Side-chain chemistry of a nanobody against glutathione S-transferase

This site on an Actinomycetes glutathione S-transferase presents a mixed chemical problem. Nonpolar helix side chains and a proline-rich loop lie among glutamates, arginines and tyrosines, so a binder must cover greasy surface without stranding polar groups away from water. Every structure and every effect on binding described here comes from computation, not experiment.

Target sequence: MTELLHLTEPGLWEAALAAGVYEGSTRGRTLAEEGFIHCSLPEQLEAVAALVYGDHPGPLVVLVIDTELVDVPIRYEAPAPGAPEYPHLYGPLPTSAVVEVRPWAAA

Starting nanobody sequence: QLQLVESGGGLVQAGGSMRLSCAASGSFGLYLMGWHRQAPGKQRELVAAIYIGYIYYDDSVKGRFTISRDNTKNTVYLQMNSLKVEDTAVYYCARTVLRFGKYEDYWGQGTQVTVSS

Co-folded model of the target and the binder:
């Protein structure tokens, strides 16, 4: 089992539970706008949190995703050669693929 | 519509310092932000880039230039120290995303930096 992580706002996750799918991507952007859902490997999450949510005043949650339950393409992509690759999900994330929801605790 | 606006350029004597700013009308998010330059008669070249956990400098500027970002202001900076005449160029801010396996670049209008001896 390979885990991917996605950092998001609790309200977005709650809406996803009601809909059966999660369609966010990065802070303030949707899957439709971005073309993919931006995810992280476990070792990448703190850098994403600091960069994207460092000024965020409210609570955040981490979606723990089981890649065996994901039914859309996963691509590991970087915006330049030599830059770190991040997992991109090319389609809606079924809420059933999220096996744990953790509160995000800033270090 | 995304807009990138560079500022801070101008005339400076060799050995001096200058700070360029690039303000975006939209979120930088999880994009690679870069500073490129184009000297007269030369191709545009990447000078510095910043991404998630990643900073790149061209060898010609390493140790003299520092890239940084302020996500609360949607602004990327290039601090240029120990400037040389060879640093004279139009400096462009760019945002790069890889989408469906293809690179998409968005460019600012550029700001002139002129280093006099």
């Amino acid at each position: 089992m390979t885990e991917l992580l996605h950092l998001t706002e609790p309200g977005l996750w709650e809406a996803a539970l009601a809909a059966g799918v999660y369609e966010g991507s990065t802070r303030g952007r949707t899957l439709a706008e971005e073309g993919f859902i931006h995810c992280s490997l476990p070792e990448q999450l703190e850098a994403v949190a600091a960069l994207v949510y460092g000024d965020h005043p409210g609570p955040l949650v981490v979606l723990v995703i089981d890649t065996e339950l994901v039914d859309v393409p996963i691509r590991y992509e970087a915006p330049a050669p030599g830059a770190p690759e991040y997992p991109h999900l090319y389609g809606p994330l079924p809420t059933s693929a999220v096996v744990e929801v953790r509160p995000w605790a800033a270090a | 519509q995304l807009q990138l606006v560079e500022s801070g350029g101008g005339l400076v004597q060799a050995g001096g310092s200058m700070r360029l700013s690039c303000a975006a009308s939209g979120s930088f998010g999880l994009y690679l932000m870069g500073w490129h330059r184009q000297a007269p008669g030369k191709q545009r070249e990447l000078v510095a880039a910043i991404y998630i956990g990643y900073i790149y400098y061209d060898d010609s500027v390493k140790g003299r230039f520092t890239i940084s970002r302020d996500n609360t202001k949607n602004t990327v900076y290039l601090q240029m120290n120990s400037l040389k005449v060879e640093d004279t160029a139009v400096y462009y801010c760019a945002r790069t995303v890889l989408r469906f396996g293809k690179y998409e670049d968005y460019w600012g209008q550029g700001t002139q930096v002129t280093v006099s001896s």

Residues are numbered sequentially along each chain, not by an antibody scheme. The binder's three recognition loops, CDR1, CDR2 and CDR3, all touch the target. The starting design is the first running best.

1. The Leu32→Val variant, set against the running best, is a weaker predicted binder. In CDR1, leucine rests on target Pro79, and valine touches both Pro79 and Ala80. However, binder Tyr31 loses target Glu34 and binder Tyr51 leaves target Pro84, suggesting that the shorter side chain unsettles other contacts.

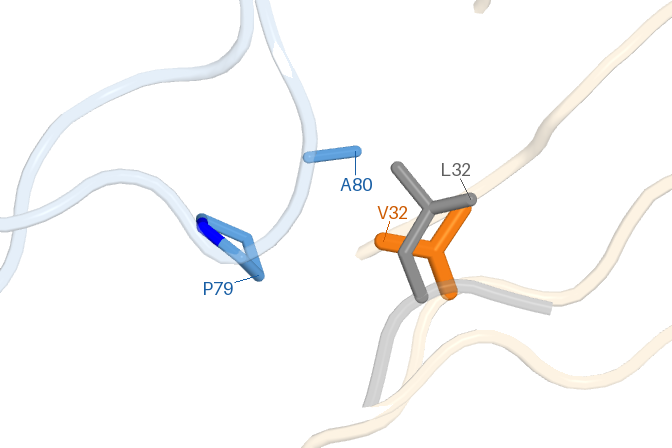
Leu32→Val beside target Pro79 and Ala80, with the old side chain gray, the new one orange and target residues blue. Only one of the repeated predictions is pictured each time, with dashes for its possible hydrogen bonds; the text follows the consensus of the predictions, so the two can differ.

2. Here's what Tyr31→Arg does to this binder: it lowers predicted affinity. The CDR1 tyrosine hydrogen-bonds to target Glu34. Arginine forms a salt bridge there instead, but also approaches target Arg29, where repulsion may outweigh the attraction.

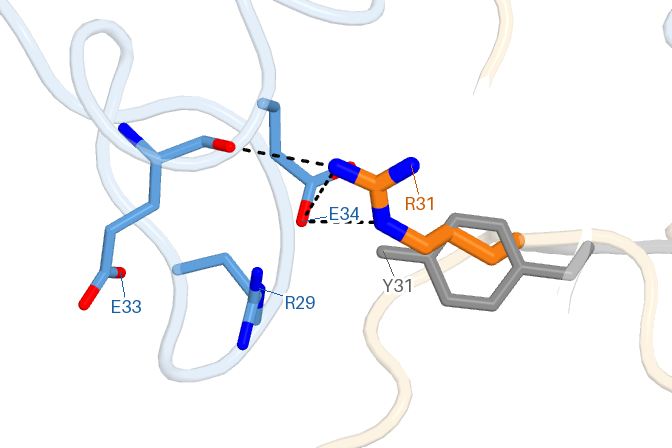
Tyr31→Arg near target Arg29, Glu33 and Glu34.

3. If you make Leu98→Ile, predicted binding goes up. This CDR3 residue keeps its contacts with target Glu77 and Ala78 and adds Pro79. Branching nearer the backbone probably fits this stretch better. The variant becomes the running best.

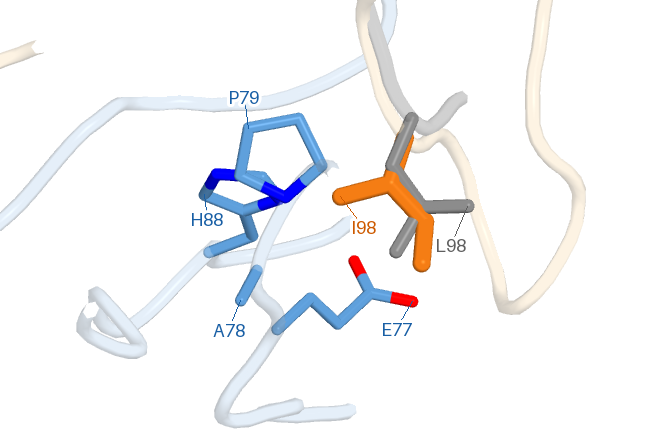
Leu98→Ile with target Glu77, Ala78, Pro79 and His88.

4. When introduced together, Met33→Ala and Phe100→His improve predicted binding. Position 33, in CDR1, has no steady target contact either way. In CDR3, histidine keeps phenylalanine's packing and backbone hydrogen bond with target Tyr90 but gives up Arg75 and Glu77. Elsewhere, binder Ser27, Ile52 and Tyr103 gain interactions with target Arg29, Tyr86 and Pro81, respectively. Neither substitution can be credited alone, and both are carried forward.

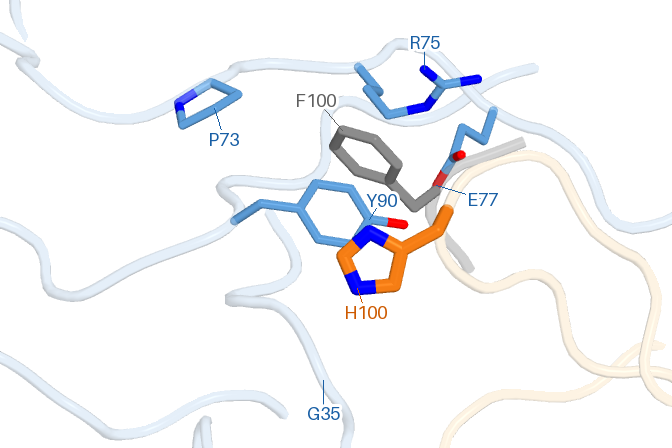
Phe100→His near target Arg75, Glu77 and Tyr90.

5. The variant with Leu30→Arg and Tyr51→Lys is predicted to bind far more weakly than the running best. Binder Leu30 lies against target Thr26 and His38, while Tyr51, in CDR2, covers target Pro79, Pro84 and Tyr86. Burying charges there is plausibly costly, but the variant cannot be placed reliably, so its contacts are unknown.

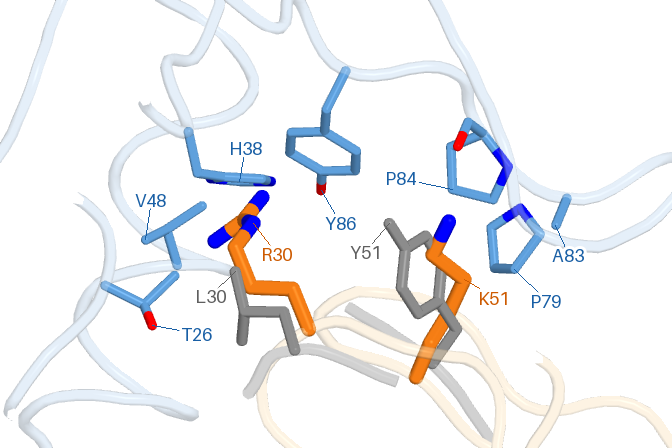
Leu30→Arg and Tyr51→Lys laid onto the earlier pose, with target Thr26, His38, Pro79, Pro84 and Tyr86.

6. Here's what Ile98→Leu does: it sharply lowers computed affinity. The reversal removes this residue's contact with target Pro79, and the hydrogen bonds from binder Ser27 and Ile52 disappear too. This supports the idea that shape matters here, since the two side chains have identical atoms.

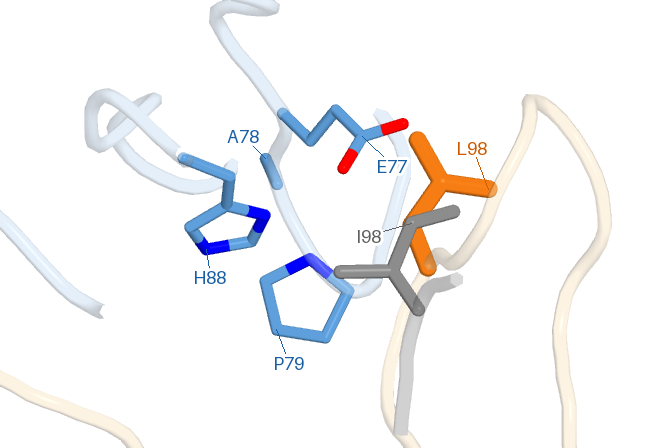
Ile98→Leu with target Glu77, Ala78, Pro79 and His88.

7. If you make Ile52→Val, modelled binding goes down. Both versions of this CDR2 residue touch Ala47, Val48 and Leu51 on a target helix, along with Tyr86. The unchanged contacts do not explain the loss, though the smaller valine may fill the space less snugly.

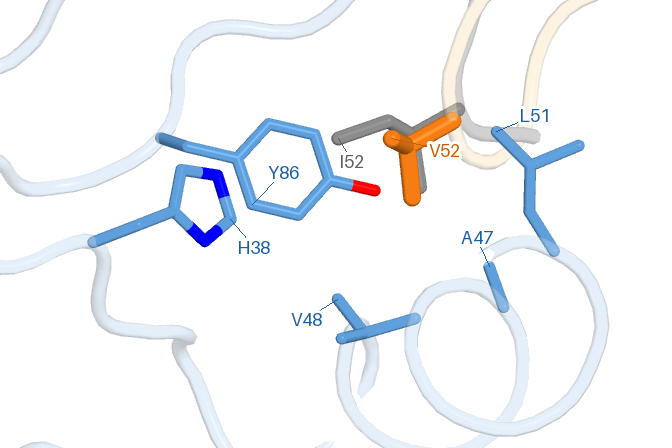
Ile52→Val among target Ala47, Val48, Leu51 and Tyr86.

8. When introduced together, Leu32→Asp and Gly53→Tyr severely impair predicted binding. In the running best, Leu32 meets target Pro79 and Gly53 only grazes target Ala47. No trustworthy pose emerges for the variant. A charge against proline, a bulky ring replacing glycine, or both could be responsible.

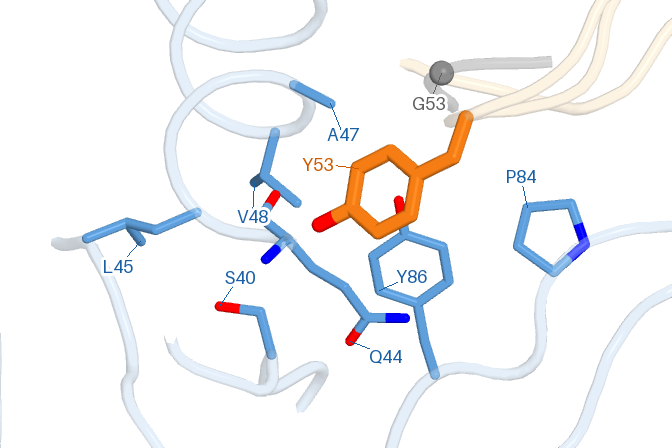
Gly53→Tyr laid onto the earlier pose, near target Gln44, Ala47, Val48 and Tyr86.

9. The variant with Tyr54→Ile and His100→Val, set against the running best, is a far weaker predicted binder. Binder Tyr54 lies along target Gly82, Ala83 and Pro84, and binder His100 against target Tyr90. Flat rings may suit these surfaces better than branched chains, but the variant's placement is uncertain and the two effects cannot be separated.

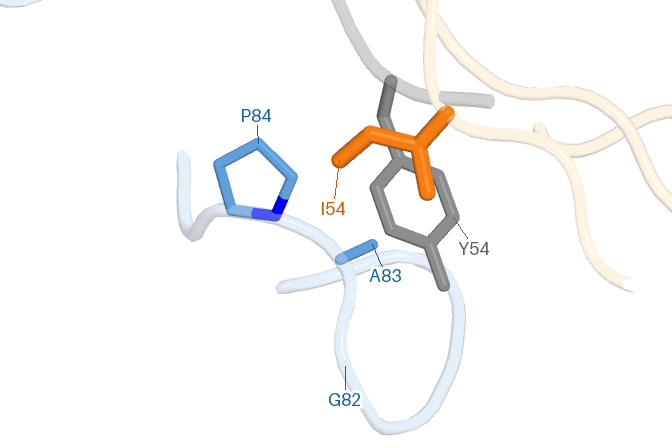
Tyr54→Ile beside target Gly82, Ala83 and Pro84.

10. Here's what Phe28→Leu does: it leaves predicted affinity about the same. Either CDR1 side chain merely brushes target Arg29 and Glu34, so the ring probably adds little. Binder Tyr103 loses target Pro81 without evident cost. The running best keeps Phe28.

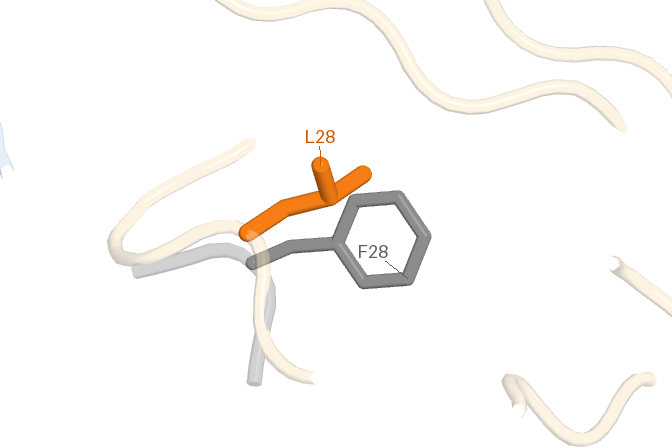
Phe28→Leu, with no target residue close enough to draw.

11. If you make Ile98→Gly, computed binding goes down. Removing the side chain forfeits packing against target Glu77, Ala78 and Pro79. Glycine gains a backbone hydrogen bond to target His88, which may help explain why it costs less than leucine does.

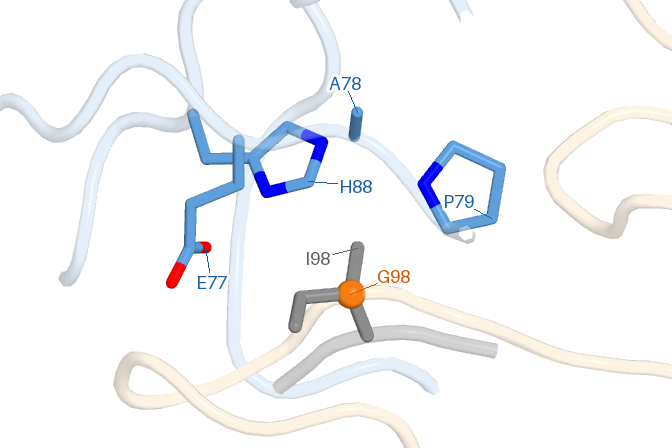
Ile98→Gly with target Glu77, Ala78, Pro79 and His88.

12. When introduced into this binder, Leu30→Tyr impairs predicted binding. Tyrosine retains target Thr26 and His38 and reaches Val48 and Val52, but the backbone hydrogen bond to Glu34 is lost. Touching more residues need not mean fitting better, and this ring may be too large or polar for the spot.

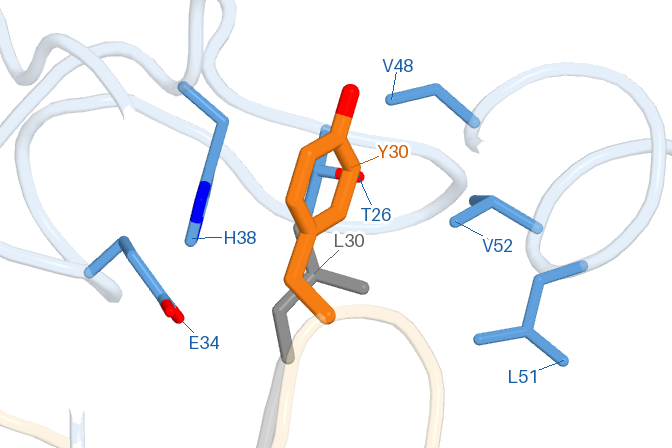
Leu30→Tyr among target Thr26, Glu34, His38, Val48 and Val52.

13. The Ile52→Tyr variant is expected to bind more weakly than the running best. Tyrosine still touches target Val48, Leu51 and Tyr86, but loses Ala47 and the backbone hydrogen bond to Tyr86. With valine also weaker, the position appears to prefer an intermediate size.

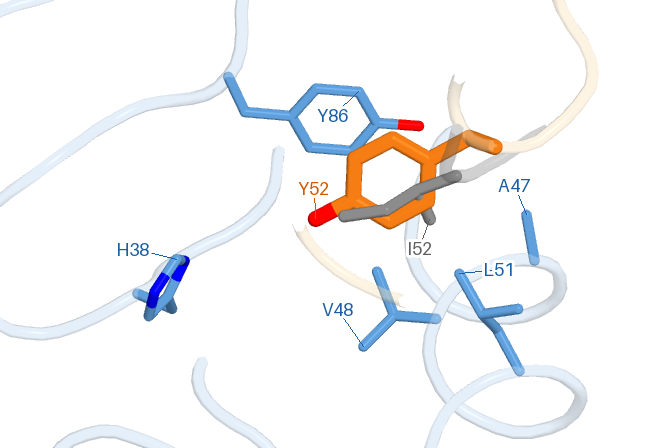
Ile52→Tyr among target Ala47, Val48, Leu51 and Tyr86.

14. Here's what Gly53→Asp does: it raises predicted affinity. Aspartate settles against target Ala47, which the CDR2 glycine hardly reaches. Binder Tyr31 regains its hydrogen bond to target Glu34 and binder Leu30 meets target Val48, although the Ser27 and Ile52 hydrogen bonds go. The aspartate forms no salt bridge, so better packing is a plausible cause. This variant becomes the running best.

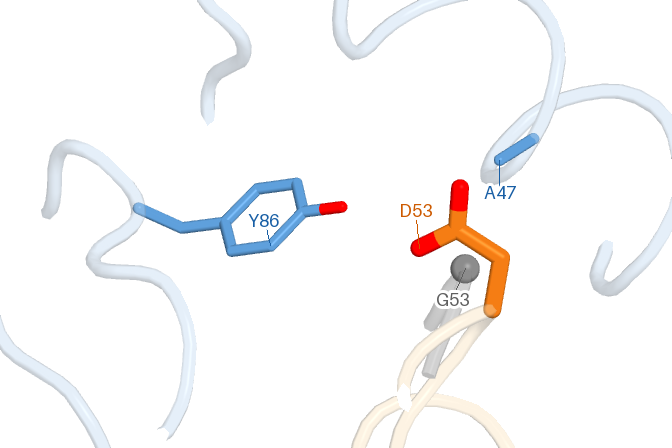
Gly53→Asp beside target Ala47 and Tyr86.

15. If you make His100→Phe, predicted binding stays roughly level. Phenylalanine keeps the interactions with target Tyr90 and adds Arg75 packing and a backbone hydrogen bond to Glu77, without evident benefit. This hints that Ala33 contributes to the gain in trial 4, although the background now differs. His100 stays.

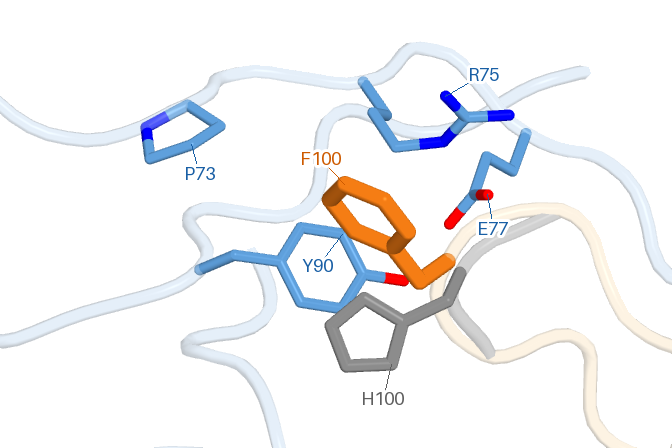
His100→Phe near target Arg75, Glu77 and Tyr90.

16. When introduced together, Leu30→His and Leu32→His greatly impair modelled binding. His30 keeps leucine's partners and adds a hydrogen bond to target Thr26, while His32 trades target Pro79 for Ala80. The binder shifts, and its Tyr51 loses target Pro79, Pro84 and Tyr86. That lost packing may explain the drop, but neither histidine can be singled out.

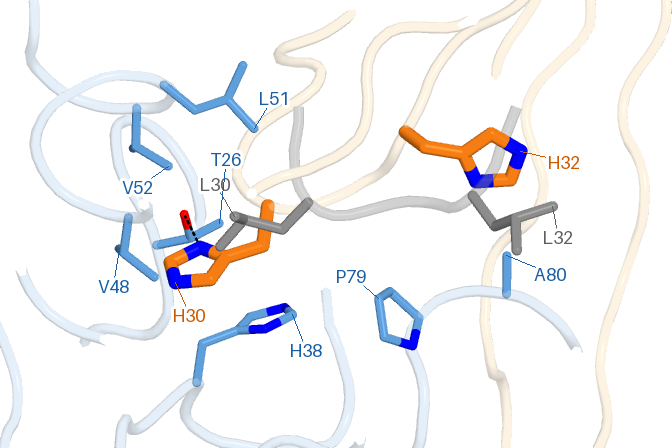
Leu30→His and Leu32→His with target Thr26, His38, Val48, Val52, Pro79 and Ala80.

17. The Tyr51→Leu variant, set against the running best, is a much weaker predicted binder. Leucine holds target Pro79 but loses Pro84 and Tyr86, and binder Leu30 leaves target Thr26, His38 and Val52. The broad aromatic ring seems to brace the interface beyond its own contacts.

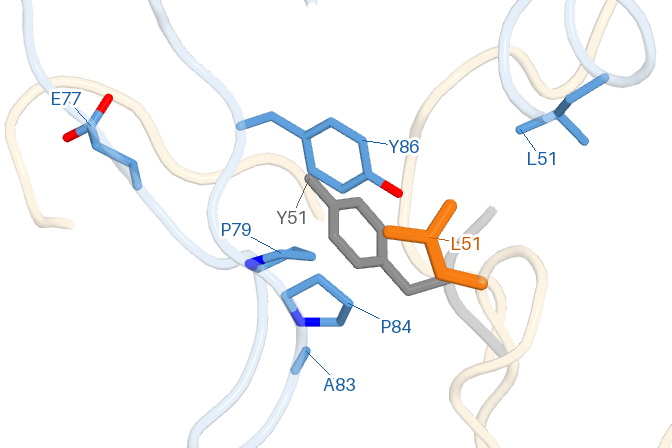
Tyr51→Leu beside target Pro79, Pro84 and Tyr86.

18. Here's what Leu30→Ile does: it keeps predicted affinity essentially unchanged. Isoleucine retains target Thr26 and His38 while releasing Val48 and Val52, suggesting that a similar aliphatic side chain suffices without reaching those valines. Leu30 is retained.

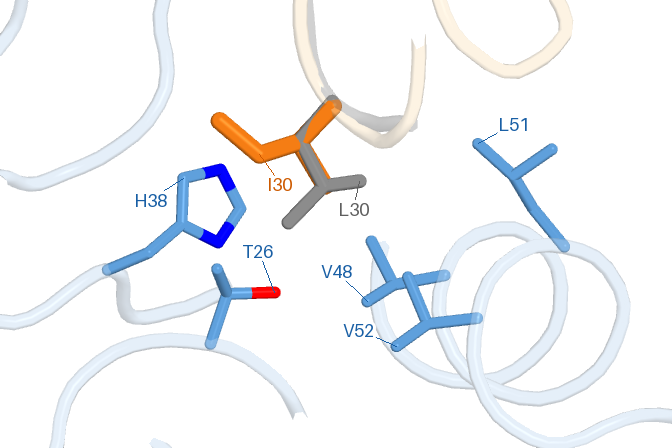
Leu30→Ile among target Thr26, His38, Val48 and Val52.

The best design overall comes from trial 14. It carries Met33→Ala, Gly53→Asp, Leu98→Ile and Phe100→His, and is predicted to bind far better than the starting nanobody.

Final sequence: QLQLVESGGGLVQAGGSMRLSCAASGSFGLYLAGWHRQAPGKQRELVAAIYIDYIYYDDSVKGRFTISRDNTKNTVYLQMNSLKVEDTAVYYCARTVIRHGKYEDYWGQGTQVTVSS

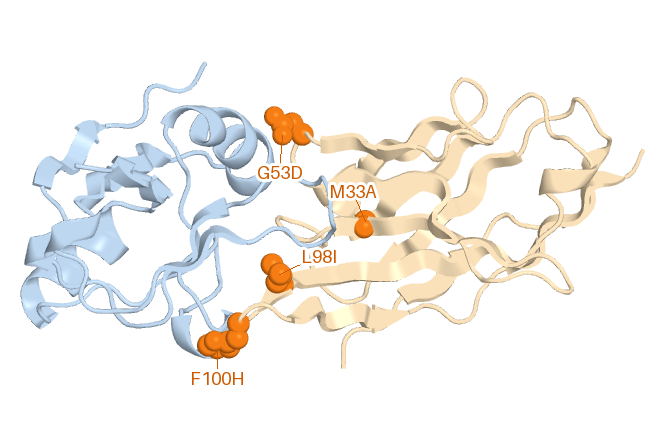
The final complex, with the target pale blue, the binder pale orange and side chains that differ from the start as orange spheres.

The predictions favor a binder that closely covers the target's proline-rich loop, with leucine at binder position 32, tyrosine at 51 and isoleucine at 98 converging on target Pro79. Binder Tyr54 lies along the same loop, though it is never tested alone. Toward the target's helix, they favor medium-sized aliphatic side chains, leucine or isoleucine at 30 and isoleucine at 52, with aspartate preferred to glycine at 53. Tyrosine suits position 31 beside target Glu34, and either histidine or phenylalanine serves at 100 against target Tyr90, with alanine at 33 in both cases. They disfavor shrinking 32, 51, 52 or 98, using leucine at 98, placing tyrosine at 30 or 52, and putting arginine at 31 near target Arg29. Less certainly, because those substitutions come in pairs, they also argue against polar or charged side chains at 30 and 32 and a charge at 51.